# Reading a nanobody interface on a TIGR00266 family protein

The target is a TIGR00266 family protein from Gammaproteobacteria, possibly a single domain of it. Its site combines strands and loops and is largely polar.

Target sequence: MAATFTLIGTIEPFLHCNLKQGDRVHCESNAMVMMESNLELKGQMRGGFMQSMLRRFATGESIFQQQIEAVRGEGDCLLAPTLDGDLQVLEIGANQYMLSDGAFVACHDTVEIRANVQSNIGGALFGSTGGFVIMQTQGHGQVVVSGFGSLFEIEVTPDKDVTIDNGHVVCWDSRLNYSASLATGQRQGFLGNIVNSMTSGEGVVLRFSGQGKVVLCSRNRNTYQGWIQSLLGSNSGGRDSGRSLGDFL

The starting binder is a 121-residue nanobody: QVQLVESGGGLVQAGGSLRLSCAASGFTLDDGAAHWYRQAPGKEREWVAAIFLDSGRTHYADSVKGRFTISRDNAKNTVYLQMNSLKPEDTAVYYCNVLVNRKDGRTDQYWGQGTQVTVSA

Modelled complex:
């Protein structure tokens, strides 16, 4: 039997997992809030750091860092994402999803999630190594995703394409066509040099066409992080100190 | 033309064996995953087994673990389901499903037409 996932709470819920002996749940690093003594957390933080990891994936690489296993009988655990926000359970099987970076919280061990790195898009738009990274689901079971703020589903249809700020996209139906580009109104030359040298994904939009669902979140993590850094008055793009507020989150 | 064609179904006595095949044409089984699903009369389609085409790792539904084996042959561009120790409750239409990862990040999904498996008591 697969582990049972239940959302607990209405605002900023927990993910509750009930595991029978031998059940396994894959989860993101630092998601575990509580687990009963029958369960065991396996795996390590990449690089030995407690902070957010810089992810460098090859296409096809598994994204799983940790798992929880019921080794001594049935047990419960609570998981939560790093950022304030909401959770959604996705059914995987006949439907498959692409997940934005940071959306993954947990899944059944019958699901695999692999990185897909779009180096030709990422280098041009994000100005960083590793390219534009999305995650692809495969297999069968449930995946739990999170978004900053509240979550909302929209339907893309053949006669109704949509354009969405990249920072607000949580996941989408893997059969949708998508393309990435710069938002015209956000980069008309005033801050172009600063944006190109200092931002990750800021001003990028995704255009979706075809038939399928897209899940949005109401808050943009990168914009929020930038606002926090501006309040501290110490943002030099990380050149001199080698550290920024993002290094501690 | 892109197609998945299942074959190998039929009538078999309980305790017997069958081997289903799912032959792909118009695309290569090299990156992604292949699945078998089944649907018994009056029931919802259920997942049976999966094989990840790059790693070869397999997963099975509890109801078939130890009896069924999913495999692939890259030279023949074909996925197999070896079904042993068949039970009457294994009677269903069996469907092949293949997910193909494209370089642009999309996942294409293909289904076969299904093949009937009937297990008599």
């Amino acid at each position: 039997m697969a582990a049972t996932f239940t959302l607990i709470g209405t605002i900023e819920p927990f993910l509750h997992c009930n595991l029978k002996q031998g059940d396994r749940v894959h989860c993101e690093s630092n998601a575990m809030v509580m687990m009963e003594s029958n369960l065991e957390l396996k795996g390590q933080m990449r690089g030995g750091f407690m902070q957010s990891m810089l992810r460098r994936f090859a296409t096809g690489e598994s994204i799983f860092q940790q798992q929880i296993e019921a080794v001594r009988g049935e047990g419960d655990c609570l998981l939560a994402p790093t950022l304030d926000g909401d959770l959604q359970v996705l059914e995987i099987g006949a439907n498959q999803y692409m997940l934005s970076d940071g959306a993954f919280v947990a899944c059944h061990d019958t699901v695999e999630i692999r990185a897909n790195v779009q180096s030709n898009i990422g280098g041009a738009l994000f100005g960083s190594t590793g390219g534009f990274v999305i995650m692809q689901t495969q297999g069968h079971g449930q995946v739990v995703v999170s978004g900053f703020g509240s979550l909302f589903e929209i339907e893309v249809t053949p006669d109704k394409d949509v354009t969405i700020d990249n920072g607000h996209v949580v996941c989408w139906d893997s059969r949708l066509n998508y393309s990435a580009s710069l938002a015209t109104g956000q980069r008309q030359g005033f801050l172009g040099n600063i944006v190109n040298s200092m931002t990750s994904g800021e001003g990028v939009v995704l255009r979706f066409s075809g038939q399928g669902k897209v899940v949005l979140c109401s808050r943009n993590r990168n914009t929020y992080q930038g606002w926090i850094q501006s309040l501290l008055g110490s943002n030099s793009g990380g050149r001199d100190s080698g550290r920024s507020l993002g290094d501690f989150l | 033309q892109v197609q998945l064609v299942e074959s190998g179904g039929g009538l078999v006595q309980a305790g017997g064996s069958l081997r289903l095949s799912c032959a792909a044409s118009g695309f290569t089984l090299d990156d992604g995953a292949a699945h078998w699903y089944r649907q018994a009369p009056g029931k919802e389609r259920e997942w049976v087994a999966a094989i990840f085409l790059d790693s070869g790792r397999t997963h099975y539904a509890d109801s078939v673990k130890g009896r069924f084996t999913i495999s692939r042959d890259n030279a023949k561009n074909t996925v197999y389901l070896q079904m042993n120790s068949l039970k009457p409750e294994d009677t269903a239409v069996y469907y092949c499903n293949v997910l193909v990862n494209r370089k642009d990040g999309r996942t294409d999904q293909y289904w076969g037409q299904g093949t009937q498996v009937t297990v008599s008591a």

Both chains are numbered sequentially, with no antibody numbering scheme. All structures and outcomes here are computed, and none has been tested experimentally. Each candidate is built from and compared with the reference, the best design so far. Mutations are always in the binder.

## 1. A33R/R57K

A33 in CDR1 rests against target Q138, and R57 in CDR2 forms a salt bridge with target E112. What is the predicted binding consequence of A33R/R57K?

Decline, and a large one. The candidate has no reliable placement on the target. Arginine may crowd alanine's small space, or lysine may bridge less well; the pair does not separate these possibilities.

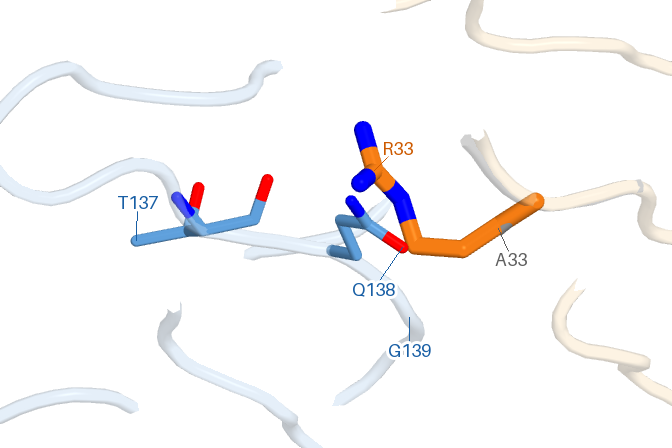
A33R laid onto the earlier design's pose near target T137, Q138 and G139, with the old side chain gray, the new one orange and target residues blue. Here and below, any dashes link polar atoms that lie close in one sampled model; some don't hold up in repeat predictions, and the text doesn't count them.

## 2. D54R/R57D

In CDR2, D54 pairs with target R114 and R57 with target E112. Is D54R/R57D predicted to bind more strongly or more weakly than the reference?

More weakly, with no dependable pose. The swap preserves net charge but probably sets each residue opposite a like charge.

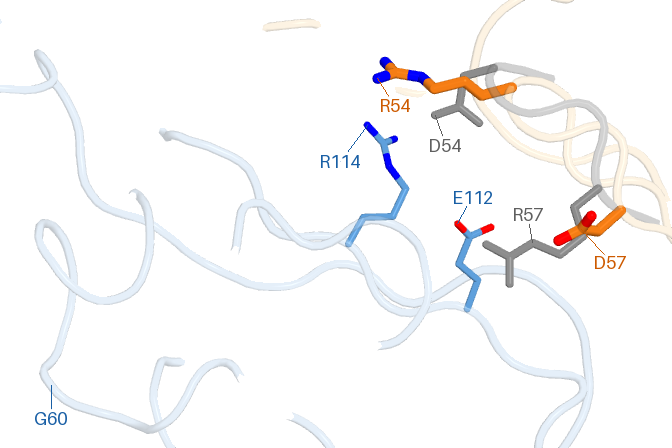
D54R/R57D with target G60, E112 and R114.

## 3. A33V/D54S

A33 lies against target Q138, and D54 makes its salt bridge to target R114. Does A33V/D54S give better predicted affinity than the reference?

Yes, and it becomes the reference. V33 only grazes target Q138 and G139, while S54 has no lasting contact. Elsewhere, binder D62 settles against target M1, and binder T107 adds a hydrogen bond to target S174. The D54 salt bridge appears dispensable, but the contacts do not reveal which mutation helps.

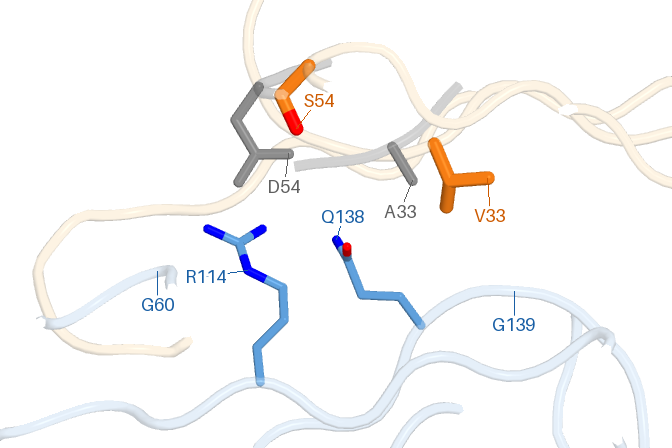
A33V/D54S with target G60, R114, Q138 and G139.

## 4. F52L/L99Y

F52 in CDR2 covers target E112, Q138 and G139, and L99 in CDR3 leans on target Q96. What verdict describes the predicted effect of F52L/L99Y on binding?

Decline, a steep one, with the pose left uncertain. Leucine may fail to replace the flat ring at 52, and tyrosine may be too bulky at 99.

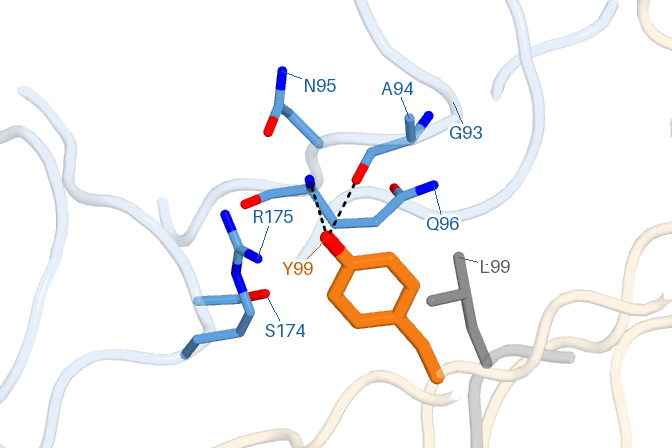
L99Y with target G93, A94, N95, Q96, S174 and R175.

## 5. F52Y/D104N

F52 sits over target E112, Q138 and G139. In CDR3, the backbone of D104 hydrogen-bonds to target Q118 and Y178. Is F52Y/D104N expected to be a stronger binder than the reference, or a weaker one?

A much weaker one, lacking a convincing pose. Both mutations look conservative, but the added hydroxyl may not fit where the ring lies. A contribution from D104N cannot be excluded.

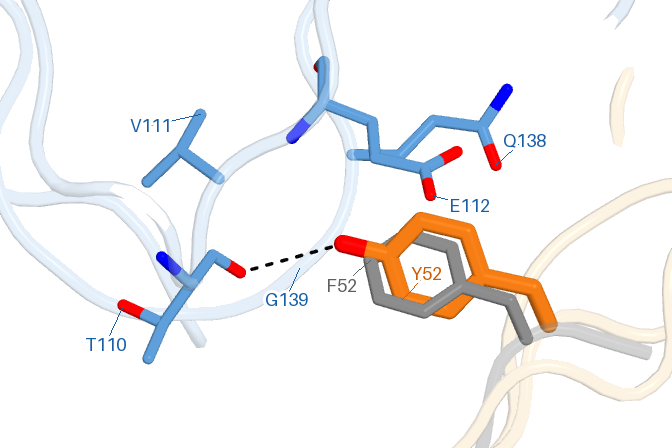
F52Y with target T110, V111, E112, Q138 and G139.

## 6. D31E

In the reference, D31 in CDR1 forms a salt bridge with target R114. Does D31E improve predicted affinity?

No, it is poorer. E31 holds no stable contact. Binder N101 loses its hydrogen bond to target Q136, although the backbone of binder K103 gains one to target Q118. With charge unchanged, the extra methylene probably misplaces the carboxylate.

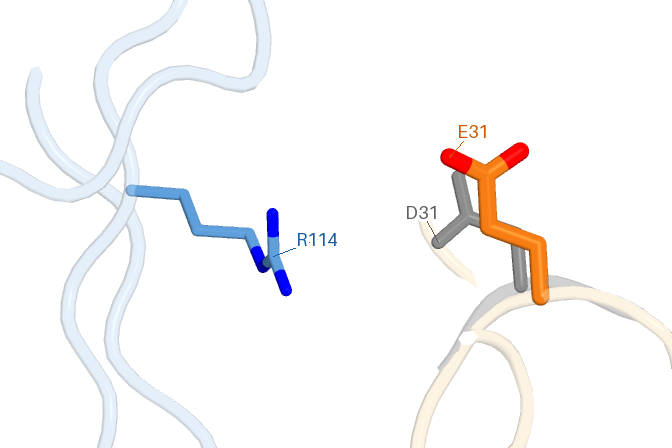
D31E with target R114.

## 7. D31Y

D31Y replaces the same partner of target R114 with an aromatic residue. What happens to predicted binding?

Decline, by a wide margin, and no trustworthy pose emerges. Tyrosine removes the charge and adds bulk. Together with D31E, this suggests that the position needs a short acidic side chain.

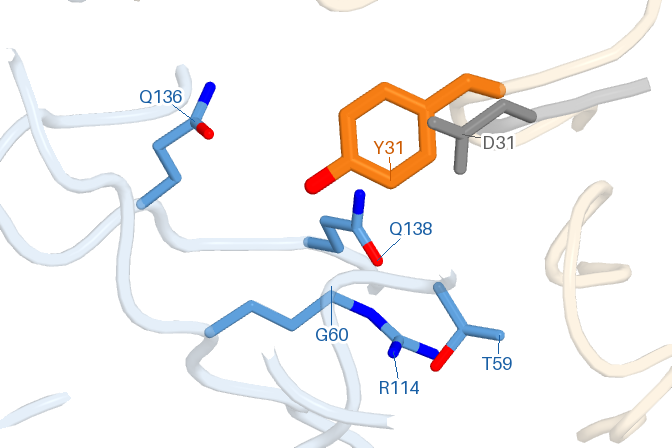
D31Y with target T59, G60, R114, Q136 and Q138.

## 8. D104S

D104 reaches target Q118 and Y178 through its backbone. Which better describes D104S in the prediction: stronger than the reference, or weaker?

Neither; it binds about equally, and the reference stays. S104 merely brushes those residues. Binder W111 gains contact with target A94, while binder D62 no longer nestles against target M1. The carboxylate seems unnecessary, as might be expected when the backbone makes the bonds.

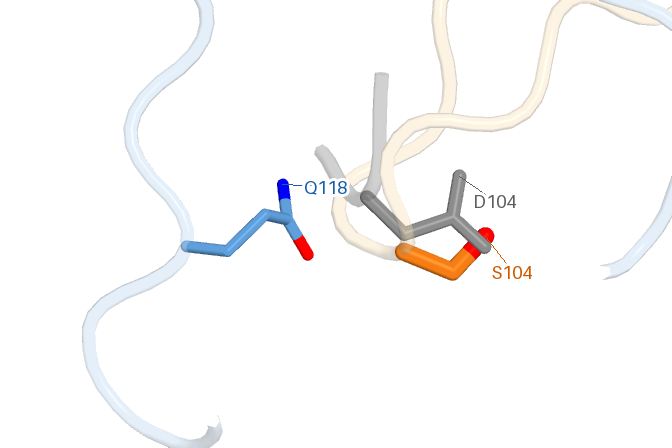
D104S with target Q118.

## 9. L99N/R106K

L99 rests on target Q96. R106, also in CDR3, lies against target L176 and N177 and hydrogen-bonds to the latter. Does L99N/R106K give better computed affinity than the reference?

Yes, far better, and both mutations are carried forward. N99 hydrogen-bonds to the backbone of target G93. K106 keeps the bond to target N177 and lies along target R175. Binder V33 closes on target G139, and binder W111 on target A94. An amide plausibly suits exposed loop backbone better than leucine does, though lysine may share the credit.

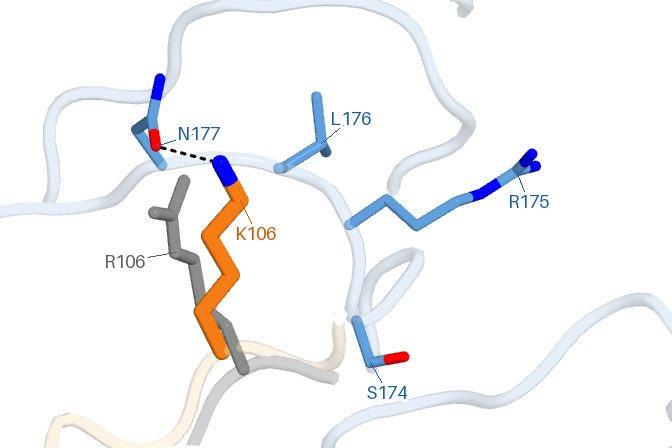
R106K with target S174, R175, L176 and N177.

## 10. T107G

T107 in CDR3 touches target S174 and hydrogen-bonds to it, including backbone to backbone. What verdict sums up the predicted consequence of T107G?

Improvement, making this the new reference. G107 keeps the backbone bond. Binder S54 now hydrogen-bonds to target R114 and binder N99 to the backbone of target A94, which binder Q109 also presses against. Removing the side chain may let CDR3 seat better, outweighing threonine's lost contacts.

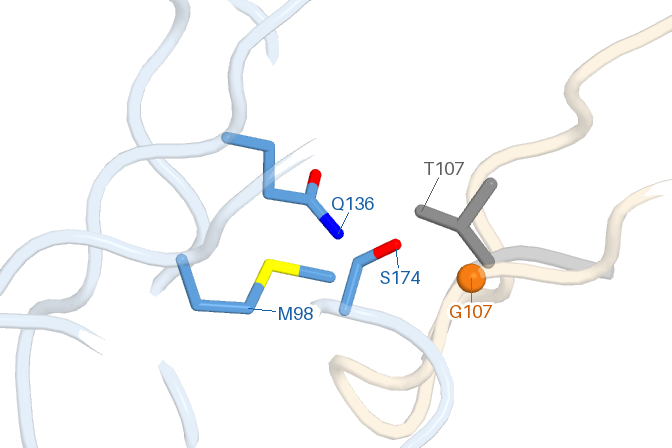
T107G with target M98, Q136 and S174.

## 11. V33A/V100D

V33 fits against target Q138 and G139, while V100 in CDR3 has no persistent target contact. Is V33A/V100D modelled as a stronger binder or a weaker one?

A far weaker one. A33 scarcely reaches those residues, and D100 finds no steady partner. Binder F52 and K103 gain contacts, but binder H35 leaves target G93, binder N99 loses its bond to target A94, and binder K106 loosens against target N177. Alanine may underfill its space, or aspartate may disturb the shape of CDR3.

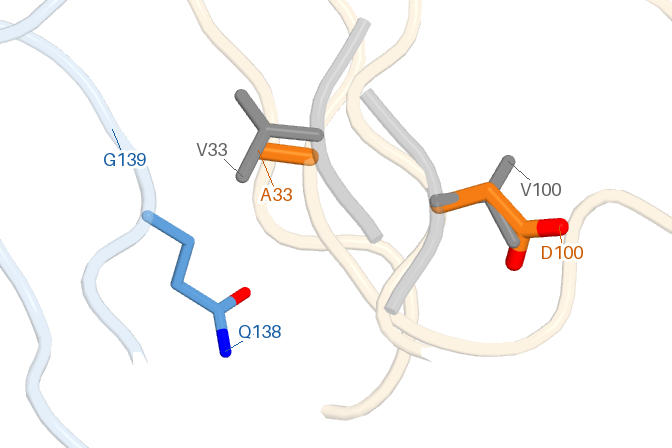
V33A/V100D with target Q138 and G139.

## 12. N99S/G105R

N99 bonds to the backbone of target A94 and touches target Q96. G105 in CDR3 skims target M98, N116, Q118, I134, Q136 and Y178. Does N99S/G105R raise predicted affinity?

No, it is much poorer, and the pose is unresolved. Serine may be too short for asparagine's bond, and so many neighbours around glycine suggest little room for arginine.

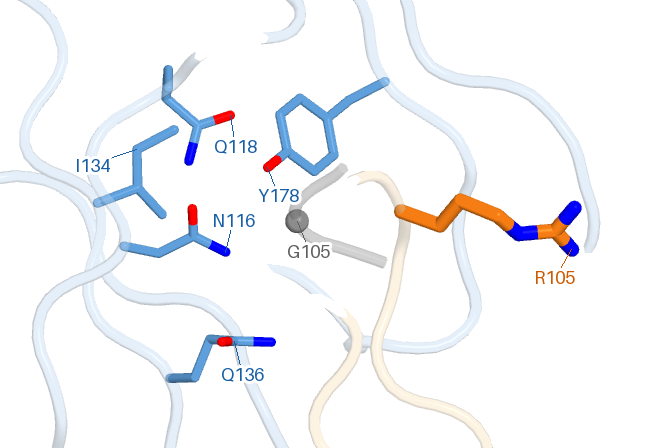
G105R with target N116, Q118, I134, Q136 and Y178.

## 13. D104W/K106Y

The backbone of D104 bonds to target Y178. K106 lies along target R175 and N177, hydrogen-bonding to the latter. How does D104W/K106Y affect predicted binding?

Decline, a severe one, with no credible placement. Large rings may crowd this CDR3 turn, and tyrosine may not reproduce lysine's flexible reach. Either mutation could be responsible.

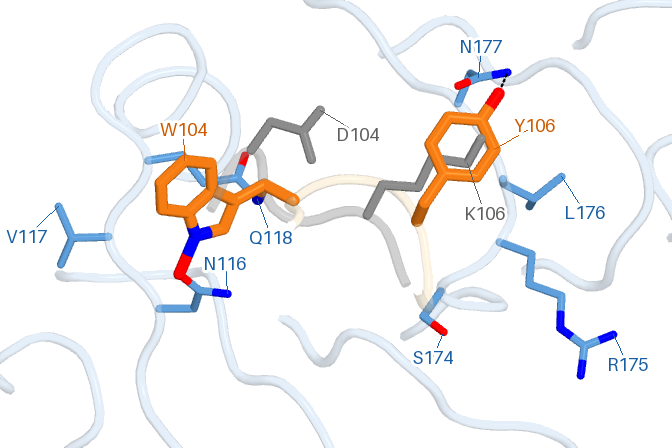
D104W/K106Y with target N116, V117, Q118, S174, R175, L176 and N177.

## 14. D104E/G107Y

D104 and G107 use their backbones to bond to target Y178 and S174, respectively. Is D104E/G107Y predicted to be stronger or weaker than the reference?

Much weaker. E104 only skirts target Q118 and N120, while Y107 rests on target Q96 and S174; both backbone bonds disappear. Binder N101 gains bonds to target Q136 and Q138, but binder H35, S54 and N99 lose contacts. Tyrosine may prop the loop away, consistent with glycine outdoing threonine, though D104E could contribute.

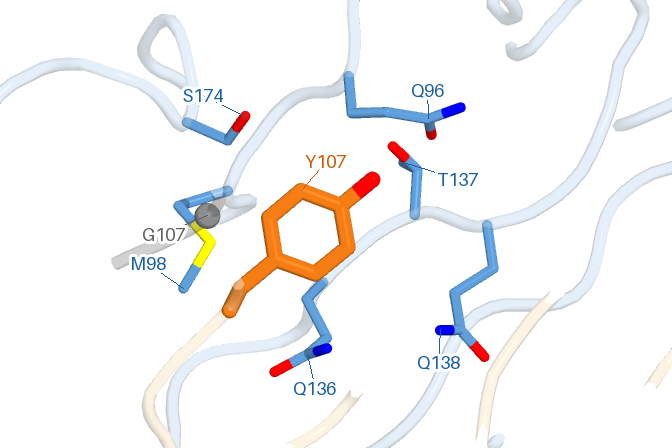
G107Y with target Q96, M98, Q136, T137, Q138 and S174.

## 15. F52W/G105D

F52 spans target E112, Q138 and G139, and G105 lies lightly among target residues including I134, Q136 and Y178. Does F52W/G105D give better expected affinity?

No, far poorer, and no pose is assured. Tryptophan may overfill the ring's space, while aspartate may force a charge into a tight spot. Every replacement tried at either position accompanies a large loss, but always alongside another mutation.

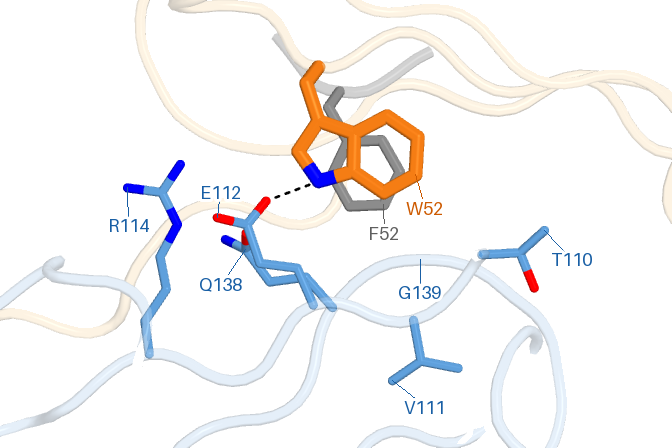
F52W with target T110, V111, E112, R114, Q138 and G139.

## 16. N97M/N99L

N97 in CDR3 makes only glancing contact with target A94. N99 bonds to that residue's backbone and touches target Q96. Which word describes the predicted binding consequence of N97M/N99L?

Decline, a large one. M97 just brushes target G93 and A94, and L99 keeps the Q96 contact without the hydrogen bond. Binder D62 and N101 gain contacts, but binder H35 and K106 lose some, and binder Q109 loses its bond to target N95. This fits a preference for asparagine at 99, although methionine may also cost something.

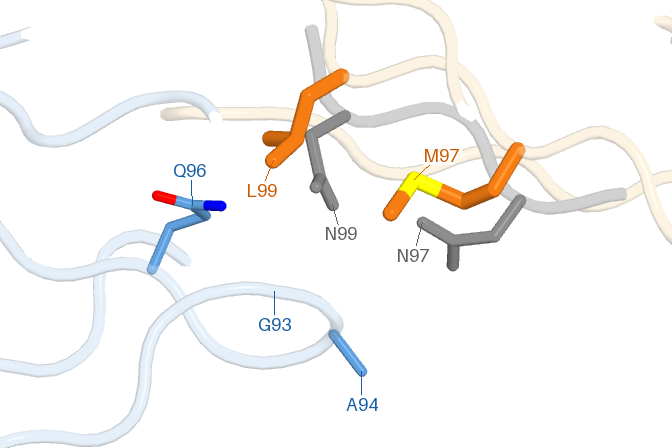
N97M/N99L with target G93, A94 and Q96.

## What this target wants from a binder

The best design is candidate 10, carrying A33V/D54S/L99N/R106K/T107G. It has a confidently modelled interface and is predicted to bind far better than the start.

Its sequence: QVQLVESGGGLVQAGGSLRLSCAASGFTLDDGVAHWYRQAPGKEREWVAAIFLSSGRTHYADSVKGRFTISRDNAKNTVYLQMNSLKPEDTAVYYCNVNVNRKDGKGDQYWGQGTQVTVSA

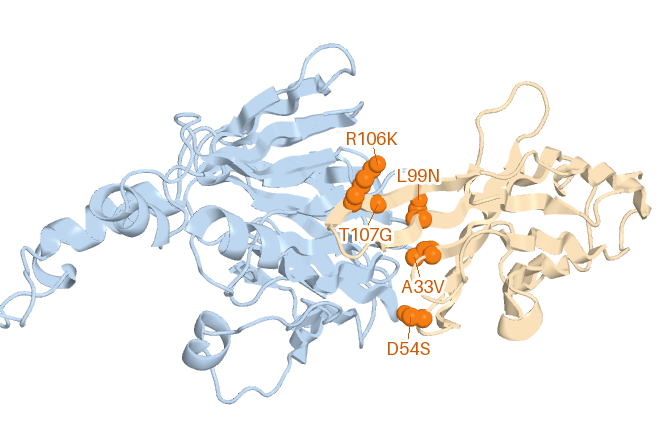
The final complex, with the target pale blue, the binder pale orange and side chains that differ from the start as orange spheres.

Along the target's strands, the predictions favor a short acid at binder 31 facing target R114, and arginine at 57 facing target E112. Valine at 33 and phenylalanine at 52 cover target Q138 and G139, while serine suffices at 54. Binder H35, Y37, W47 and H59 supply further contacts but were never varied.

In CDR3, they favor asparagine at 99 for the backbone around target G93 and A94, lysine at 106 beside target R175 and N177, and glycine at 105 and 107, the latter bonding backbone to backbone with target S174. Position 104 accepts aspartate or serine. Only the preferences at 31, 104 and 107 rest on single mutations; the others are inferred from pairs.

The predictions argue against lengthening the side chain at 31, reversing the CDR2 charges, replacing F52 or adding bulk from 104 to 107. Overall, they favor a close fit with well-placed polar groups and room for the backbones to meet.